Side-chain replacements in a minibinder against a Paenibacillus PLAT domain protein

The target is a PLAT domain-containing protein from Paenibacillus.

Target sequence: MKKVSLLASAMLISSVAFAAPSFADQVTSDAYSSLQDSNRSIESVTPFANVEYVVTINTANLKDAGTDSNISITLYGSNGDYATATLNGSFEQGDSDTTRISTSNLGDIRKITIRTDGSGYKPGWKIANIKITGNGKTFSFAGPNRWLGDGGSADSETLFPS

Starting binder sequence: MKKKYIQLIIFIEKNGKQITYQFSVPKPKDKKDYENYEKLLEEIIEILKKYGFKFRIEEKLVEEDNVKAYSPEEVLKMFKEEIKEVVK

This is the structural model for those sequences.
Amino acid sequence: MKKVSLLASAMLISSVAFAAPSFADQVTSDAYSSLQDSNRSIESVTPFANVEYVVTINTANLKDAGTDSNISITLYGSNGDYATATLNGSFEQGDSDTTRISTSNLGDIRKITIRTDGSGYKPGWKIANIKITGNGKTFSFAGPNRWLGDGGSADSETLFPS
Amino acid sequence: MKKKYIQLIIFIEKNGKQITYQFSVPKPKDKKDYENYEKLLEEIIEILKKYGFKFRIEEKLVEEDNVKAYSPEEVLKMFKEEIKEVVK
Repeated sequence: MKKVSLLASAMLISSVAFAAPSFADQVTSDAYSSLQDSNRSIESVTPFANVEYVVTINTANLKDAGTDSNISITLYGSNGDYATATLNGSFEQGDSDTTRISTSNLGDIRKITIRTDGSGYKPGWKIANIKITGNGKTFSFAGPNRWLGDGGSADSETLFPS
Repeated sequence: MKKKYIQLIIFIEKNGKQITYQFSVPKPKDKKDYENYEKLLEEIIEILKKYGFKFRIEEKLVEEDNVKAYSPEEVLKMFKEEIKEVVK
């Protein structure tokens, strides 16, 4: 059996047809019919199930360790799949902030990349650690030995499991 | 205080790999907001079609505390930056 290109194709048709309700109310039949008439190439299919990864970031309990910047993360799976998501949280000194990411099954998480856009009043960020739970497994990452985004510019760091 | 957001989830397939992008967008509240949100979706779909990706887009209404949400313009900018590495 091949990789899940059928799920992607079926989901593409479904998702495009499920546009925002108020827009659909104004242009319903033609847009919906056109999307449903789109044949997708369907290959071998594994049953699709979204896997929820719960990302918890602990900010160091050090003066000014928090950040006001916009933060995103990429989770790299052992199967070569990956997911990028914007993170939720205030990221205050000593805080624990949690984001739920809905994606395909990544297998084991072999590395992550944490990114800041360097924006905001206090952009520099000292991460203590990151913990990711998914598929009944837990993956832990030590924070970088530096302040991310110090000086107010975009920055990133790739971390490997501890 | 809880706020309503759209979790916009874009699944793409390239070279046998599945790639997911997830963004939080404020729930549109008026006609202008809906138009801006629909324009975001149209531009994402145009990019994905231009490069021949197989893709799926999910929209999930979420009501949660402490969600950082991004305007449609900010999401489009982030998506364009992310997709650059996939399309070279």

All structures and outcomes here come from computed predictions, not from measurements.

The starting binder is the first reference, and the first replacement is Q22T. Q22, on the binder's second strand, pairs its backbone with target T84 and T86, rests against A85, and hydrogen-bonds through its side chain to the backbone of R100 and S102. Predicted binding is reduced. Threonine keeps the pairing and the A85 contact but loses the side-chain bonds, probably because it is too short to reach.

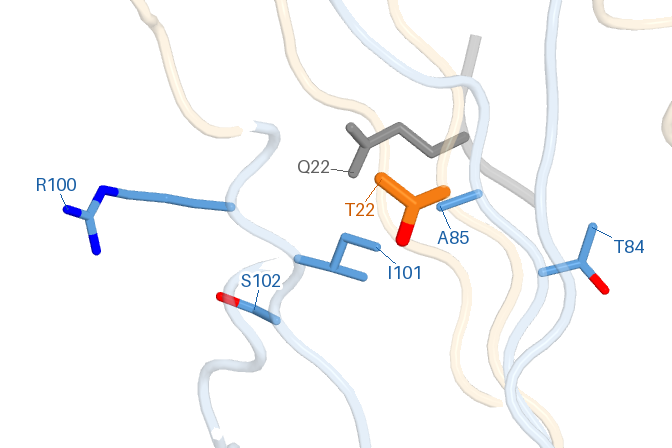
Q22T near target T84, A85, R100 and S102, with the old side chain gray, the new one orange and target residues blue. These views use one predicted model apiece and draw its polar contacts as dashes; a bond that most other predictions lack is treated as absent in the text.

I19K changes a second-strand isoleucine that lies against target Y82. This is predicted to weaken binding greatly. Lysine still meets Y82, but the binder shifts, picking up contacts with target T86 and N88. A flexible, charged side chain may be a poor substitute for a branched hydrocarbon beside this aromatic ring.

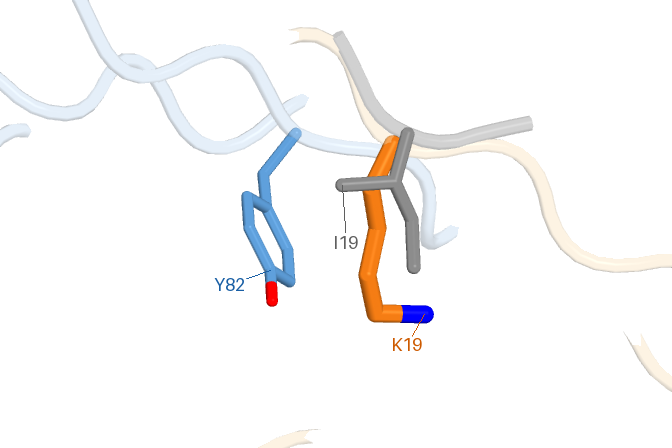
I19K beside target Y82, with the old binder overlaid on the new pose.

Q22V exchanges the amide that bonds to the backbone of target R100 and S102 for a small hydrophobic group. The replacement reduces predicted binding. Valine preserves the strand pairing and touches target A85 and I101, but that packing apparently cannot make up for the missing hydrogen bonds.

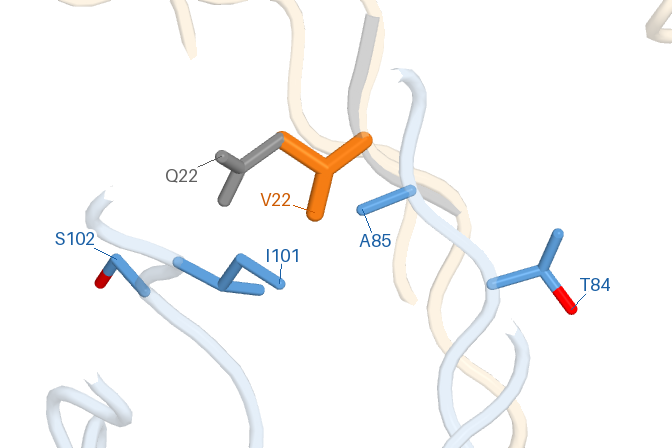
Q22V near target T84, A85, I101 and S102, with the old binder overlaid on the new pose.

Q22E puts an acid of nearly identical shape in place of the same backbone-bonding glutamine. Predicted binding is sharply reduced, and the binder cannot be placed reliably. There are no contacts to interpret, though glutamate cannot donate hydrogen bonds and its charge is probably costly to bury.

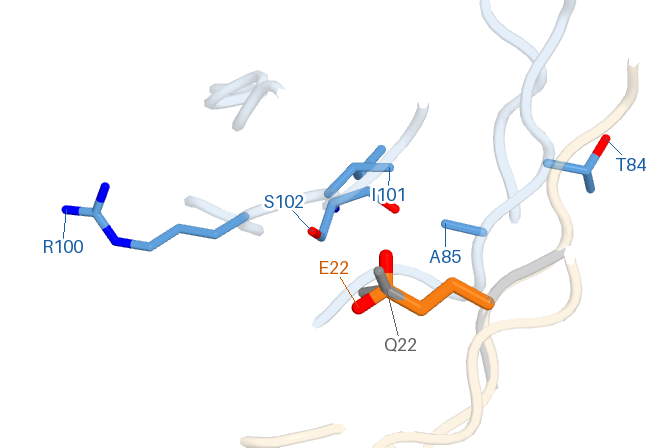
Q22E overlaid on the earlier pose, near target T84, A85, R100 and S102.

Y34K replaces a tyrosine on the binder's first helix that leans on target A20. Predicted binding is improved, and this design becomes the reference. Lysine only grazes target Q36, but the binder repositions: its K27 forms a salt bridge with target D37, and its L61 makes a backbone hydrogen bond to target N39. The benefit may come from this new arrangement more than from the lysine's own contact.

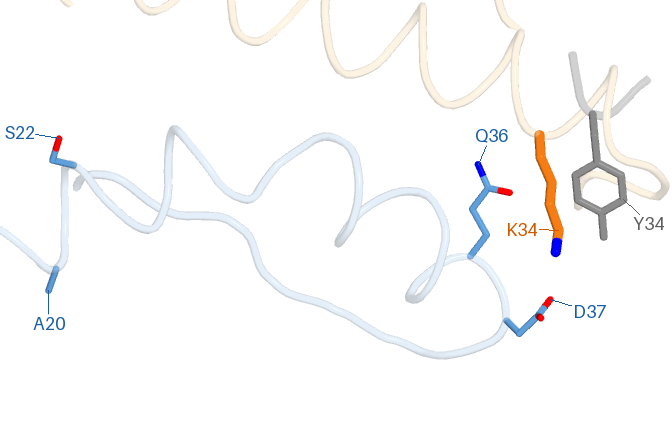
Y34K with target A20, S22, Q36 and D37.

With K34 carried forward, Q22R alters the glutamine that sits against target A85 and I101 and bonds to the backbone of R100 and S102. The design is predicted to bind much more weakly, and no dependable pose emerges. Arginine can donate hydrogen bonds, but its length and charge plausibly do not fit here.

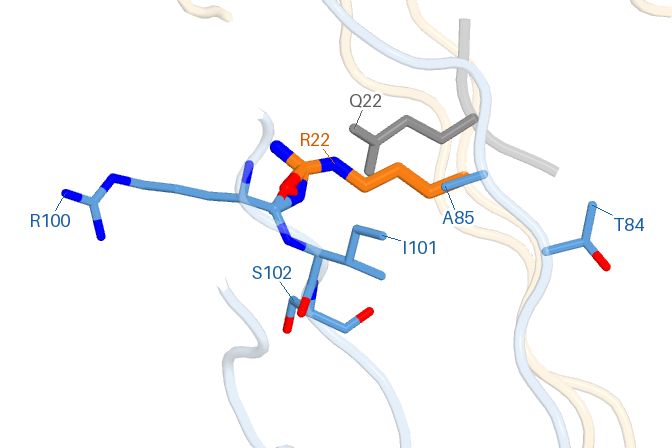
Q22R with target T84, A85, R100, I101 and S102.

S24D changes a second-strand serine that only brushes target T86 and N88. It is predicted to weaken binding. The aspartate makes a backbone hydrogen bond to T86, so the contacts do not explain the loss. One possibility is the cost of bringing an unpaired charge to the interface.

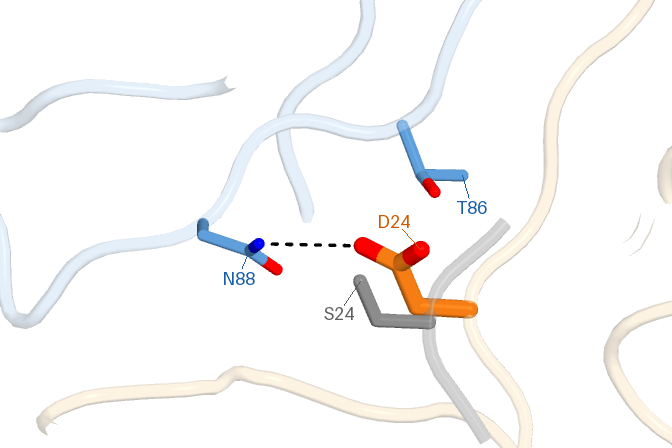
S24D beside target T86 and N88.

E38A shortens a first-helix glutamate that has no consistent target partner in the reference. Predicted binding is essentially unchanged, and E38 stays. In a shifted pose, alanine meets target Y32 while binder F55 loses its hold on target S44, so gain and loss may cancel.

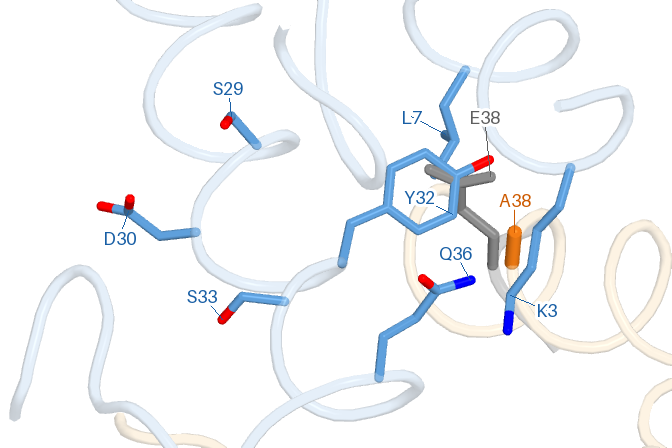
E38A with target residues including D30, Y32, S33 and Q36.

On the same helix, L41H replaces a leucine in faint contact with target R40. Predicted binding is greatly reduced. Histidine finds no lasting partner, the pose moves, and the salt bridge from binder K27 to target D37 disappears. The leucine may matter mainly as hydrophobic support for the binder's own fold.

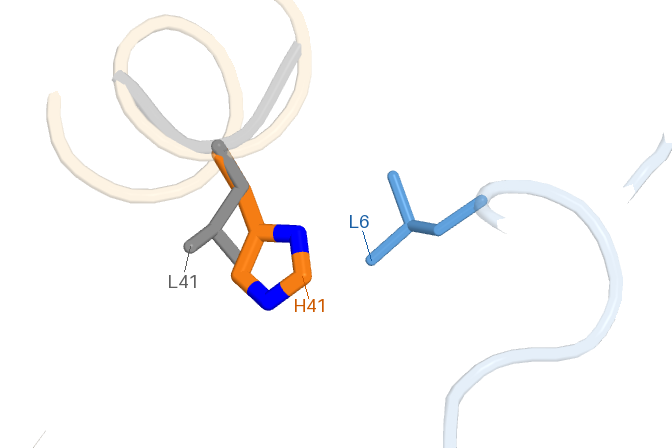
L41H with target L6, the old binder overlaid on the new pose.

F11Q changes a first-strand phenylalanine nestled against target F48 and T103. The replacement is predicted to strengthen binding and joins K34 in the reference. Glutamine retains the F48 contact and adds a hydrogen bond to target N50. Binder R56 and E64 gain salt bridges with target E43 and R100, respectively, while binder Y21 leaves target T84 and binder E58 gives up its bond to N50. Glutamine seems to suit this mixed surface because it can both lie against a ring and engage a polar neighbor.

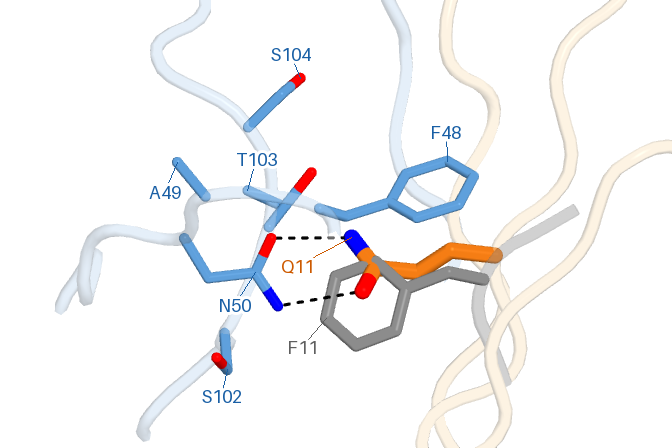
F11Q among target F48, N50, T103 and S104.

K54V replaces a loop lysine that touches target V45. Predicted binding stays about level, and the reference keeps lysine. Valine contacts target F48 instead, and binder I57 settles against target I42, while binder K60 loses a hydrogen bond to target S102. This looks like an even trade.

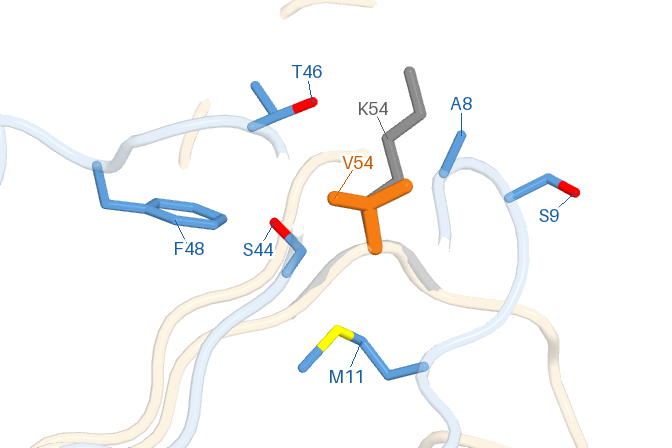
K54V near target S44, T46 and F48, with the old binder overlaid on the new pose.

R56Q alters a third-strand arginine that lies along target E43 and F48, forms a salt bridge with E43, and hydrogen-bonds to S41 and the F48 backbone. Predicted binding is about the same, so R56 remains. Glutamine keeps the packing and the bond to F48, while binder E13 reaches F48 and binder E58 regains target N50. The salt bridge appears either dispensable or compensated.

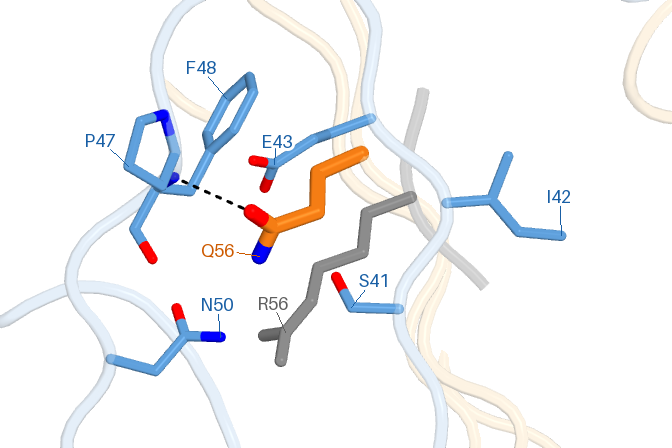
R56Q with target S41, E43, F48 and N50.

Q22I sets a branched hydrocarbon where glutamine bonds to the backbone of target R100 and S102. A large reduction in predicted binding follows. Isoleucine maintains the pairing and the contacts with target A85 and I101, but the side-chain bonds vanish. Binder I9, Q11 and Q18 also lose contacts with target S102, N50 and F48, respectively, though Q18 gains packing against target D81. The disturbance seems to spread across the sheet.

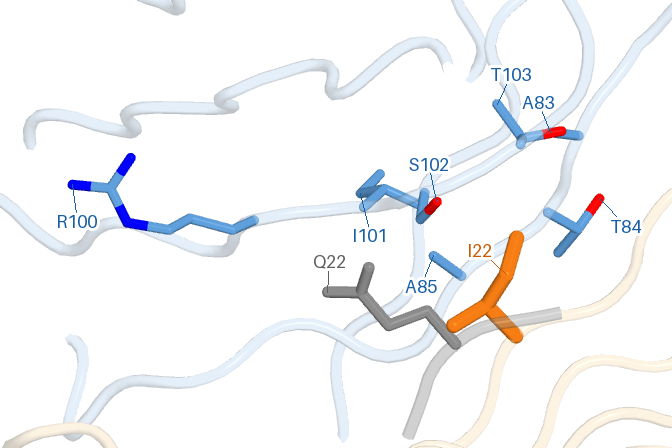
Q22I among target A85, R100, I101 and S102.

F55Y adds a hydroxyl to a third-strand residue that pairs with and rests on target S44. The design leaves predicted binding effectively unchanged and is not kept. Tyrosine merely skims target I42, E43 and S44, and binder K60 loses its bond to target S102, suggesting that these contacts contribute little.

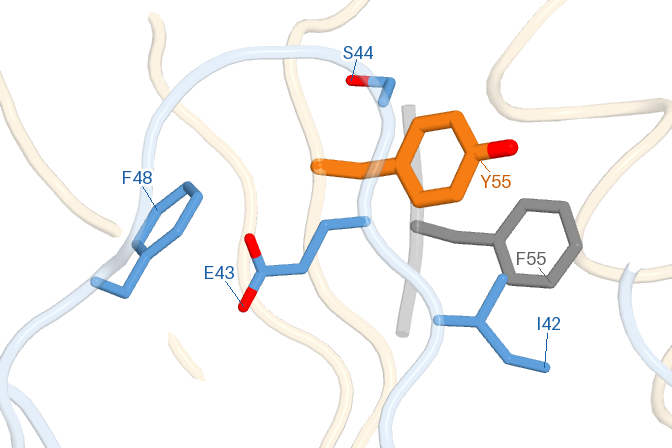
F55Y beside target I42, E43, S44 and F48.

Q11L replaces the glutamine that touches target F48 and bonds to N50. It is predicted to weaken binding substantially. Leucine meets target A49 instead, and the binder shifts, separating its I9 from target S102, its R56 from target F48 and its E64 from target R100. With neither an amide for N50 nor an aromatic ring for F48, leucine may fail to hold this region in place.

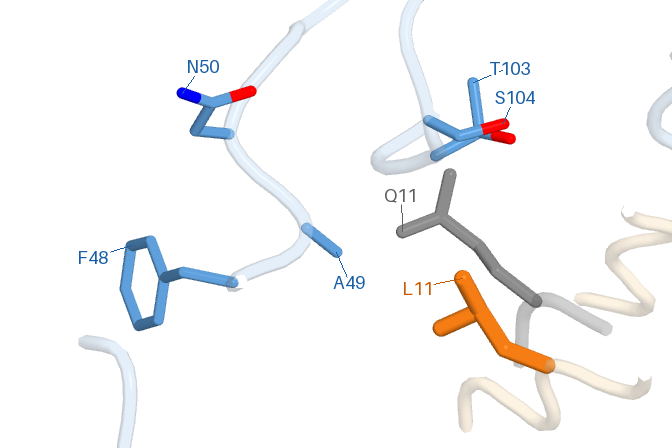
Q11L near target F48, A49 and N50.

K27N changes a loop lysine that, in the current reference, rests against target Q36. Predicted binding is little changed, and K27 is retained. Asparagine keeps that contact and adds hydrogen bonds to target S34 and the Q36 backbone. These bonds may do little more than replace bonds to water.

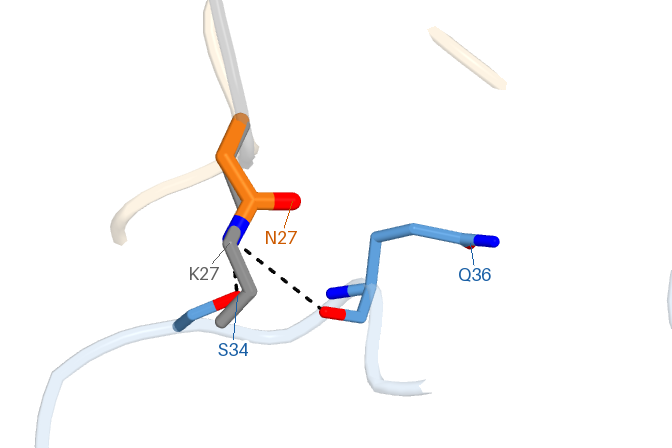
K27N with target S34 and Q36, the old binder overlaid on the new pose.

Q22L swaps the glutamine bonded to the backbone of target R100 and S102 for a nonpolar residue of similar size. Here predicted binding is reduced. Leucine keeps the strand pairing and touches target A85 and I101, but the pose shifts, and binder I9, K54 and F55 lose contacts with target S102, V45 and S44, respectively. Size alone apparently cannot stand in for the amide.

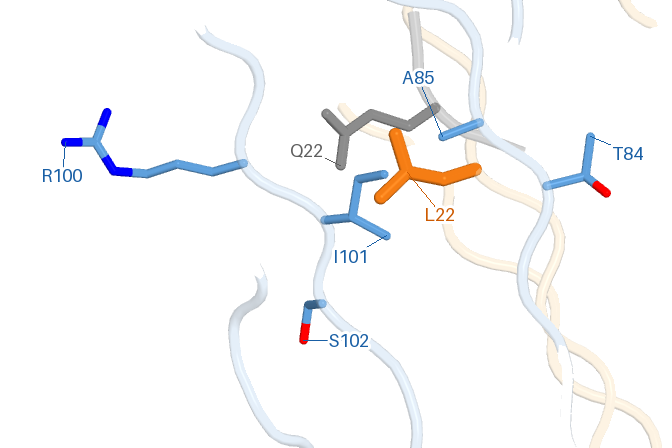
Q22L near target A85, R100, I101 and S102.

R56K keeps the positive charge of the arginine that engages target S41, E43 and F48. Predicted binding is roughly unchanged, and the reference stands. Lysine lies against E43 and F48 without the salt bridge or hydrogen bonds, which suggests that those polar contacts are not essential.

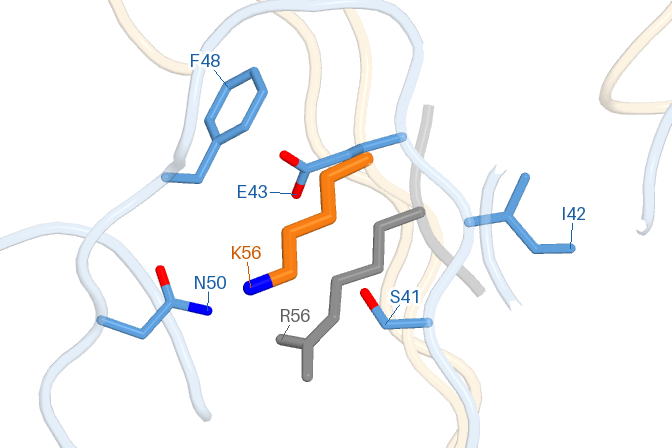
R56K with target S41, E43 and F48.

The best design overall is F11Q/Y34K, with predicted binding greatly improved over the start and a confidently modelled interface.

Final binder sequence: MKKKYIQLIIQIEKNGKQITYQFSVPKPKDKKDKENYEKLLEEIIEILKKYGFKFRIEEKLVEEDNVKAYSPEEVLKMFKEEIKEVVK

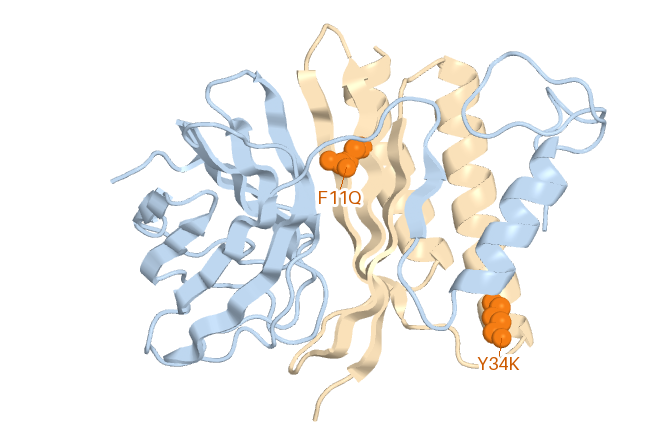
The final complex, with the target pale blue, the binder pale orange and the F11Q/Y34K side chains as orange spheres.

The predictions favor a binder that pairs strands with this target: binder Q18, T20 and Q22 run along target Y82 to T86, and binder F55, I57 and E59 along target S44 to R40. The clearest side-chain preference is glutamine at binder position 22, whose neutral amide reaches the backbone of target R100 and S102. The shorter, hydrophobic and charged alternatives tried all reduce predicted binding. At binder position 11, beside target F48 and N50, glutamine is favored over phenylalanine and strongly over leucine.

Elsewhere on the binder, the predictions favor hydrophobic I19 against target Y82, leucine at 41, and lysine over tyrosine at 34, the latter two probably for indirect reasons. They argue against lysine at 19, aspartate at 24 and histidine at 41. Binder positions 27, 38, 54, 55 and 56 tolerate the replacements tried, so an extra contact there is not by itself a reason to expect tighter binding.